User: The target is an HMA domain-containing protein: MEENNMKKKFKLQDLDCANCAAKMEEAIKKIEGVSDATVSFMAQKMTIEADDSRFDEIMKEVVSVCRKVEPDCVILL

The starting antibody Fv, numbered sequentially along each chain, is: VH: QVQLVQSGAEVKKPGASVKVSCKASGYGFYFYVINWVRQAPGQGLEWMGWITPLQGATDYAQKVQGRVTMTADTSTSTAYMDLRSLRSDDTAVYYCARIDHDEDSIDMSVWGQGTTVTVSS VL: DIVMTQTPLSLSVTPGQPASISCKSSQSLLDGDGDTELYWYLQKPGQPPQLLIYEVSNRFSGVPDRFSGSGSGTDFTLKISRVEAEDVGIYYCMQDLEFPLTFGQGTKVEIK

Predicted structure:
């Protein structure tokens, strides 16, 4: 399904290290429907580019995978 | 159309509690952070806290920490702010506001109409 | 907490004349991705705040081009090139770099 992608930026709270950011980014990129992701420790922000029609569904999984990497980090959706 | 509609004005005595509601419509409530901001009569704006409906996480301003609870009911698309042990200096208009995000910006452009809470003996 | 200081706190303007409001933050509002997290709001009498300017200089949708924002680091300015009757209210700067979100004291703009 080659669909329109949506790209959104989110603030993060309590992202504790650059290595955690890298792990979160890698985990997000593996989610089906995600075409690109960045997680910036320095900016305390993330950017997600994903299938527009499934974006909300994908963000639920993003929250789930990020919680496994850094349980204390909150994505300000 | 995206909209936040708040509950009506409240008059309370010191020591009581108030629970203000903020009903969302026109968007996926569960996927957006709600801030709460208050304004005492003739004063500026003061941030009270936020809640993430999807994650259930909250953060509260130091001044109200321990007296406030923010909740969200996704089945009714309604956020709540419960402020306990009210004092006269809690007299204010209480606003809910949604964080908006897109590719380039994160801002607060959607506000509820405000709820006046008056605390007096 | 980041302290936001506005000057003046009150401004009385002849219709059609310019107005300028200063906002100074206690620390730089530049974030790690190069955005400056400074916002301007207008609160008209009896209304909630409405967003005017996001990230220093970007006008929000529907905001007239007589409003302009500028500044960097810790010093910011909102300008109204020609004040109109509908511009009456209290103007707030706000920082969104870190929580708690903090606002300036407000600048009341009136027509004289």
């Amino acid at each position: 399904m080659e669909e329109n992608n949506m790209k959104k930026k989110f603030k993060l709270q309590d992202l504790d290290c650059a290595n955690c950011a890298a792990k979160m980014e890698e985990a997000i990129k593996k989610i089906e429907g995600v075409s690109d992701a960045t997680v910036s420790f320095m900016a305390q922000k993330m950017t997600i580019e994903a299938d527009d029609s499934r974006f909300d569904e994908i963000m639920k999984e993003v929250v789930s995978v990020c919680r496994k990497v850094e349980p204390d980090c909150v994505i300000l959706l | 159309q995206v909209q936040l509609v708040q509950s009506g004005a409240e008059v309370k005595k010191p020591g009581a509690s108030v629970k203000v509601s903020c009903k969302a419509s026109g968007y996926g409530f569960y996927f957006y952070v709600i801030n709460w901001v208050r304004q005492a009569p003739g004063q500026g704006l003061e941030w009270m806290g936020w809640i993430t409906p999807l994650q259930g996480a909250t953060d509260y301003a130091q001044k109200v920490q321990g007296r406030v609870t923010m909740t969200a009911d996704t089945s009714t698309s309604t956020a709540y702010m419960d402020l306990r042990s009210l004092r006269s200096d809690d007299t204010a208009v209480y606003y809910c506001a949604r964080i908006d995000h897109d590719e380039d910006s994160i801002d607060m452009s959607v506000w509820g109409q405000g709820t006046t809470v008056t605390v007096s003996s | 907490d980041i302290v936001m200081t506005q000057t003046p706190l009150s401004l009385s303007v002849t219709p059609g004349q310019p107005a300028s409001i200063s906002c100074k933050s206690s620390q730089s509002l530049l974030d790690g991705d190069g955005d400056t997290e400074l916002y301007w709001y207008l609160q008209k009498p009896g209304q909630p705040p409405q967003l005017l300017i996001y990230e220093v200089s970007n006008r929000f949708s529907g905001v007239p081009d007589r409003f302009s924002g500028s500044g960097s680091g810790t010093d910011f300015t909102l300008k109204i090139s020609r004040v109109e009757a509908e511009d009456v209210g209290i103007y707030y700067c706000m920082q969104d770099l870190e929580f708690p979100l903090t606002f300036g004291q407000g600048t009341k703009v009136e027509i004289k």

Advisor: All structures and binding effects discussed here are computed predictions, not measurements.

User: What does heavy-chain D59P do?

Advisor: It brings a predicted loss, so the starting design remains the baseline. D59, in CDR-H2, hydrogen-bonds to target Q13, whereas proline has no polar side chain and makes no lasting contact. Losing that bond probably costs binding, even though light-chain F99 now rests against Q13.

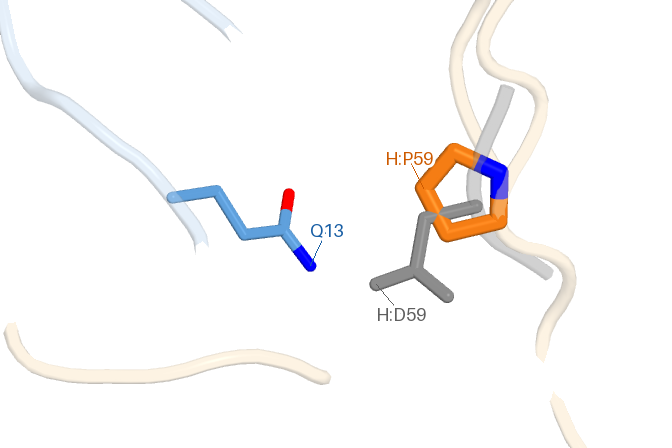
Heavy-chain D59P is shown with target Q13, with the old side chain gray, the new one orange and the target residue blue. In every panel, a dashed line is a polar contact in that particular model; the text goes by what most predictions agree on, which may be fewer bonds.

User: And heavy-chain D102S?

Advisor: This is a predicted gain and becomes the baseline. Either residue at this CDR-H3 position forms a backbone hydrogen bond with target K9. Elsewhere, heavy-chain F31 and Y32 lose contact with target K60 and K8, respectively, so the contacts don't explain the gain. Removing a charge from a very acidic loop may help.

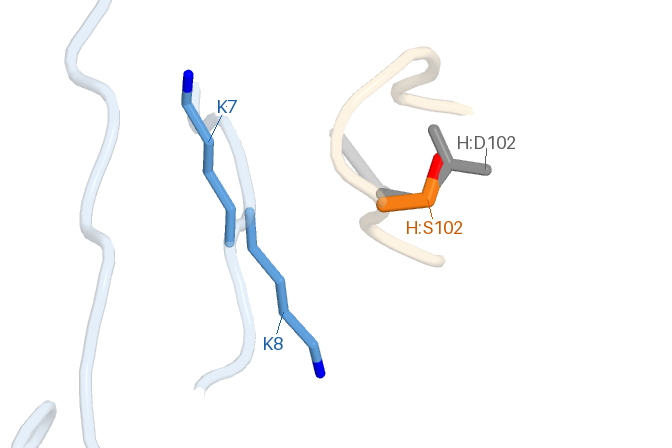
Heavy-chain D102S is shown near target K7 and K8.

User: How does heavy-chain Y30D fare?

Advisor: It gives a predicted gain and is carried forward. Y30, in CDR-H1, lies against target K60, while aspartate has no steady partner. However, heavy-chain F31 and Y32 recover their contacts with target K60 and K8. The smaller, acidic residue may let the loop settle better beside these lysines.

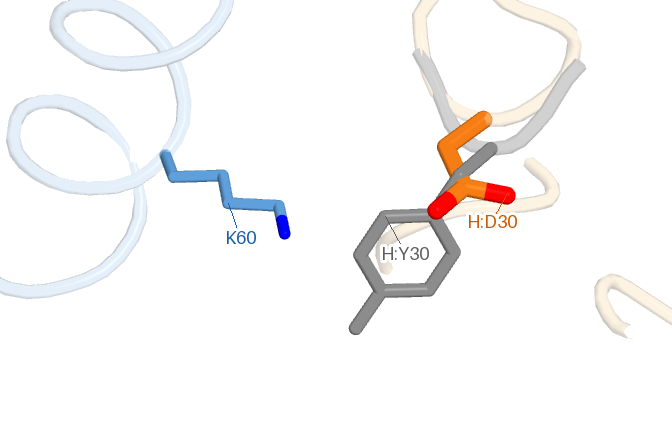
Heavy-chain Y30D appears with target K60.

User: What about heavy-chain S102Q?

Advisor: Predicted binding is about the same, so serine stays. Glutamine keeps the backbone bond to target K9. Heavy-chain E103 loses its backbone bond and salt bridge to target K7, while K9 gains a bond to heavy-chain H101 and trades light-chain E55 for D33 as a partner. These shifts may offset one another.

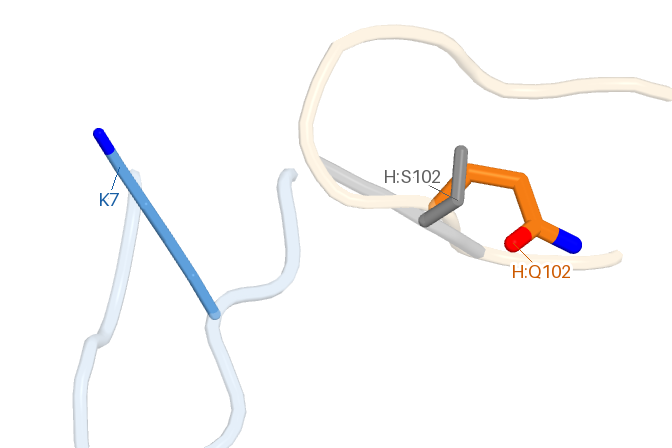
Heavy-chain S102Q is drawn beside target K7.

User: Does light-chain L97F matter?

Advisor: The prediction is essentially unchanged, and the baseline stands. Leucine and phenylalanine both only graze target K11 from CDR-L3, so the ring apparently finds no extra surface to cover.

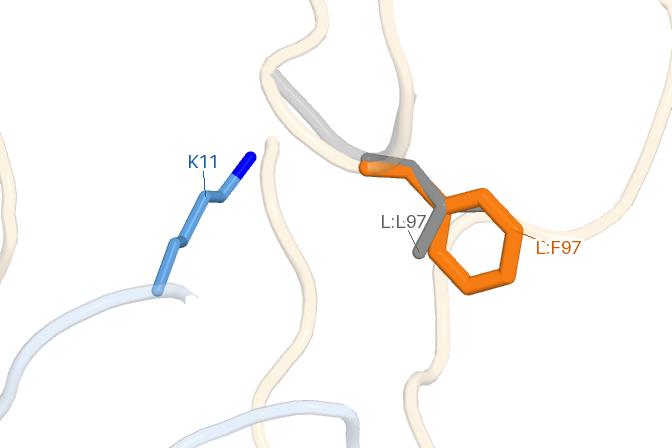
Light-chain L97F is shown with target K11.

User: What happens with light-chain D35K?

Advisor: This candidate is predicted to be neutral and is not kept. D35, in CDR-L1, forms salt bridges with target K9 and K45, whereas lysine merely brushes K9. Neighbouring acids may cushion the charge reversal, as light-chain D33 picks up a bridge to K9.

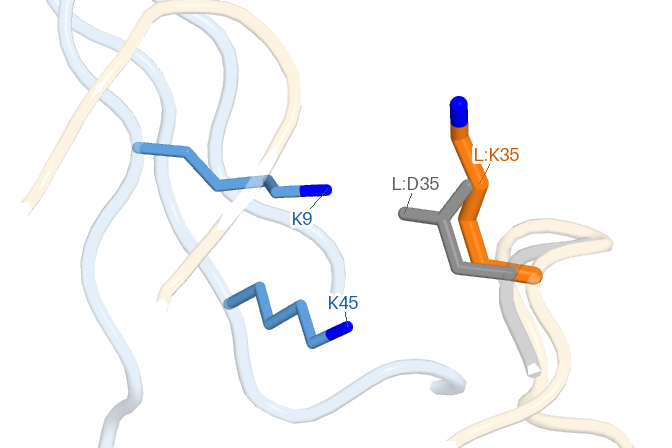
Light-chain D35K appears with target K9 and K45.

User: And heavy-chain F31K/E103H?

Advisor: The result is a large predicted loss, so neither change is kept. In the baseline, F31 of CDR-H1 sits against target D56 and K60, and E103 of CDR-H3 holds target K7 through packing, a backbone bond and a salt bridge. The candidate cannot be placed reliably on the target, leaving its contacts unknown. Adding positive charge and removing an acid near lysines could be unfavorable, but neither change can be singled out.

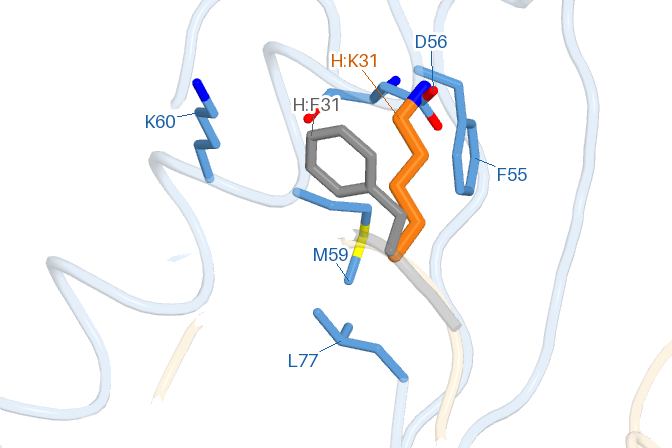
Heavy-chain F31K, overlaid on the baseline pose, is shown with target F55, D56, M59, K60 and L77.

User: How about heavy-chain G28S/D107F?

Advisor: A predicted gain makes this pair part of the baseline. In CDR-H1, serine adds a hydrogen bond to target D56 where glycine had no stable contact. Position 107, in CDR-H3, has no persistent target contact before or after. Target K9 also gains a bond to heavy-chain H101 and swaps light-chain E55 for D33, while heavy-chain H101 loses its bond to target L76 and heavy-chain E103 its bridge to target K7. The serine bond is a plausible contributor, but the credit belongs to the pair.

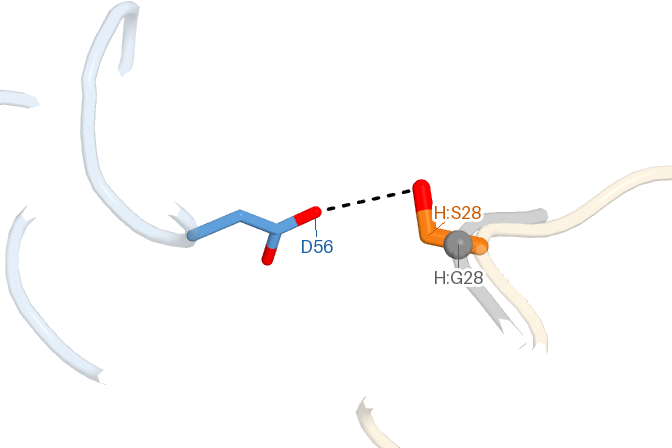
Heavy-chain G28S is drawn with target D56.

User: What does heavy-chain S102T give?

Advisor: No appreciable difference is predicted, so serine remains. Threonine makes the same backbone bond to target K9, and its extra methyl group seems to add nothing.

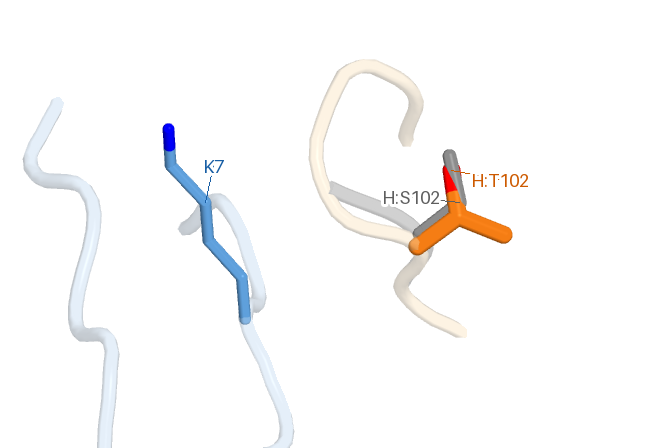
Heavy-chain S102T is shown near target K7.

User: And heavy-chain Y32T?

Advisor: That change produces a predicted loss and is dropped. The CDR-H1 tyrosine hydrogen-bonds to target K8, while threonine, probably too short to reach, only skims target L77. Heavy-chain S28 and L54 also lose contact with target D56 and K60, suggesting that the ring helps position its surroundings.

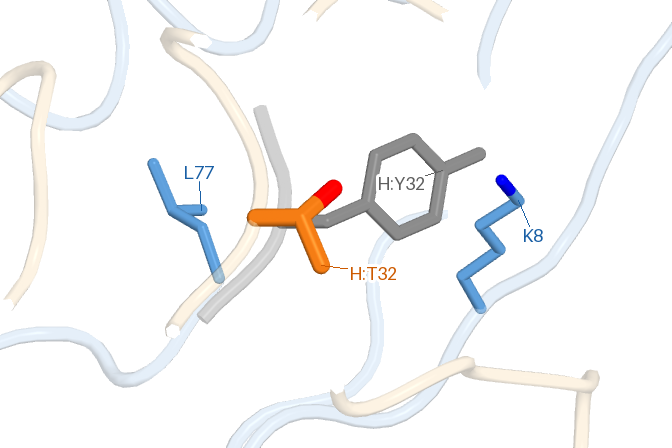
Heavy-chain Y32T appears with target K8 and L77.

User: What comes of heavy-chain L54N?

Advisor: A predicted loss follows, and leucine stays. From CDR-H2, L54 nestles against target K60 and L77, whereas asparagine makes only glancing contact with target V63 and L77. A polar amide is probably a poor match for the hydrocarbon surfaces there.

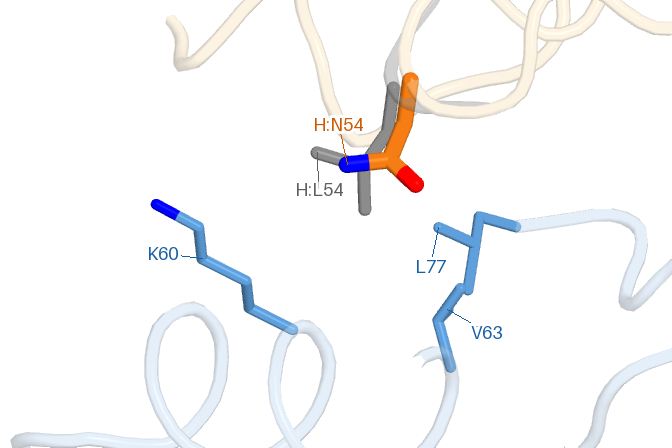
Heavy-chain L54N is shown with target K60, V63 and L77.

User: How does heavy-chain H101W/S102D compare?

Advisor: It shows a large predicted loss, leaving the baseline in place. H101 fits against target K8, F10 and L77 and hydrogen-bonds to the backbone of K9 and L77. Tryptophan instead lies against target M6 and K8, and the backbone bonds from heavy-chain positions 102 and 103 to target K9 and K7 disappear. The bulky ring may displace CDR-H3, but the less favorable D102 also returns, so both changes could contribute.

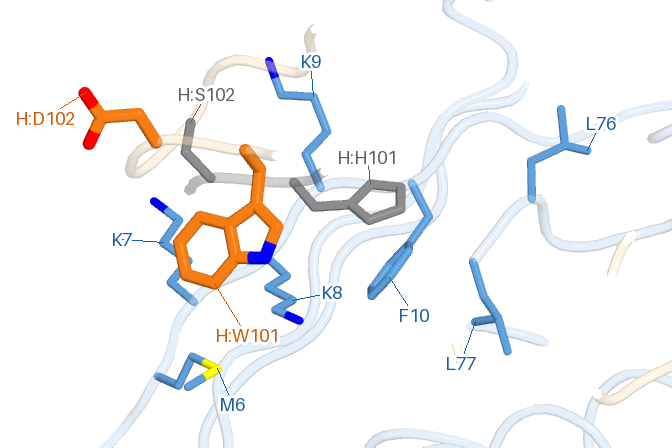
Heavy-chain H101W/S102D is drawn with target M6, K7, K8, K9, F10, L76 and L77.

User: What about heavy-chain F31K/D59N?

Advisor: The predicted loss is large, and the candidate is set aside. Like phenylalanine, K31 lies against target D56 and K60, but it brings a positive charge close to K60. N59 barely reaches target Q13, to which aspartate was bonded. Heavy-chain S28 also loses its bond to D56, and light-chain D33 exchanges its bridges to target K9 and K45 for a hydrogen bond to target S40. Repulsion and lost bonds are likely causes, though the two changes cannot be separated.

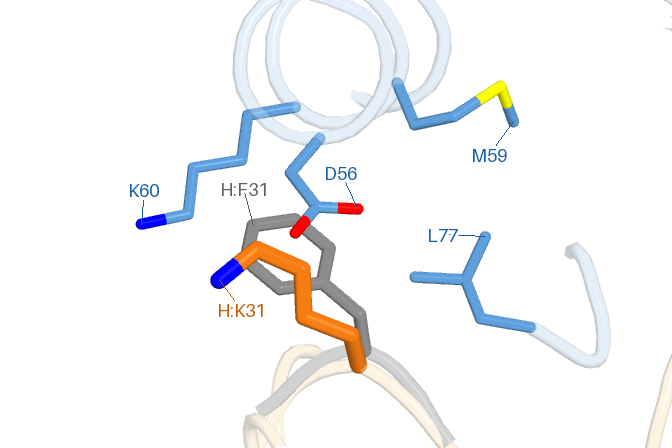
Heavy-chain F31K appears with target D56, M59, K60 and L77.

User: And heavy-chain S102L?

Advisor: Predicted binding holds level, so serine is retained. Leucine gives up the backbone bond to target K9, but heavy-chain E103 takes it over, and heavy-chain D104 moves from bonding K9 to a salt bridge with target K7. The loop appears to compensate by rearranging.

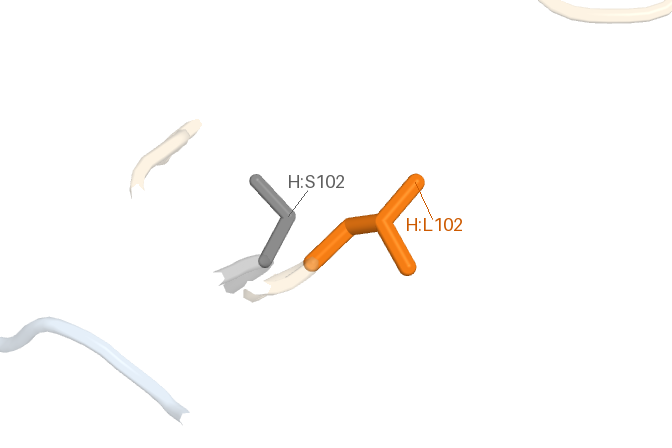
Heavy-chain S102L is shown with no target residue near enough to draw.

User: What does light-chain L97D do?

Advisor: It is neutral in the predictions and is not adopted. Like leucine, aspartate hardly touches target K11, and no salt bridge forms despite the opposite charges.

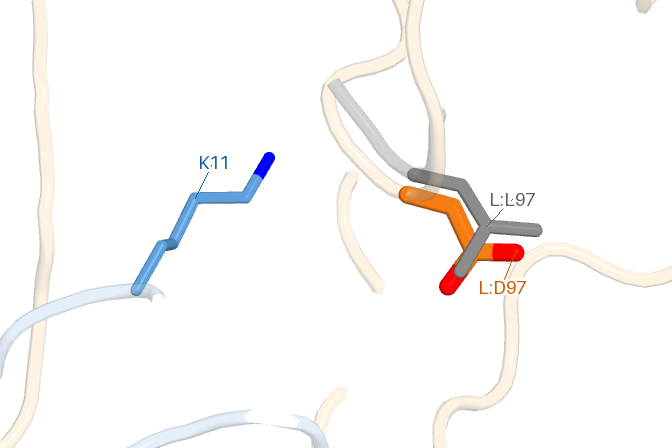
Light-chain L97D is drawn beside target K11.

User: Which candidate is best overall?

Advisor: The one carrying heavy-chain G28S/Y30D/D102S/D107F, with the light chain unchanged. It shows a large predicted gain over the start, and its interface is modelled with confidence.

Its sequence is: VH: QVQLVQSGAEVKKPGASVKVSCKASGYSFDFYVINWVRQAPGQGLEWMGWITPLQGATDYAQKVQGRVTMTADTSTSTAYMDLRSLRSDDTAVYYCARIDHSEDSIFMSVWGQGTTVTVSS VL: DIVMTQTPLSLSVTPGQPASISCKSSQSLLDGDGDTELYWYLQKPGQPPQLLIYEVSNRFSGVPDRFSGSGSGTDFTLKISRVEAEDVGIYYCMQDLEFPLTFGQGTKVEIK

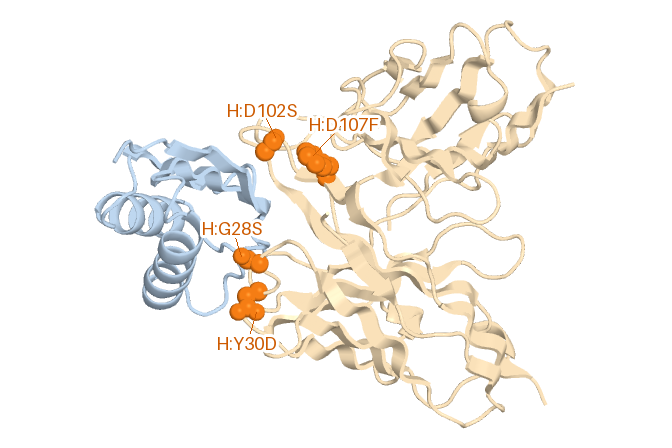
The whole final complex is shown with the target pale blue, the binder pale orange and side chains that differ from the start as orange spheres.

User: What does this target want from a binder?

Advisor: The predictions favor a CDR-H3 that runs along the target strand from K7 to K11, bonding through its backbone, with heavy-chain H101 and I106 supplying the packing. Heavy-chain position 102 accepts serine, threonine, glutamine or leucine, while aspartate does less well.

Around target D56, K60 and V74 to L77, the modelled interface rests on nonpolar heavy-chain F31, V33, W50 and L54. Heavy-chain Y32 and D59 provide hydrogen bonds to target K8 and Q13. On the same chain, aspartate is preferred to tyrosine at 30, and S28 and F107 are favored as a pair.

Light-chain acids D31, D33, D35, E37 and D96 meet the lysine patch of target K9, K11 and K45, although D35 alone is replaceable and light-chain position 97 is tolerant.

In the heavy chain, the predictions argue against threonine at 32, asparagine at 54 and proline at 59. They also disfavor the candidates with lysine at 31 or tryptophan at 101, though those changes appear only in pairs.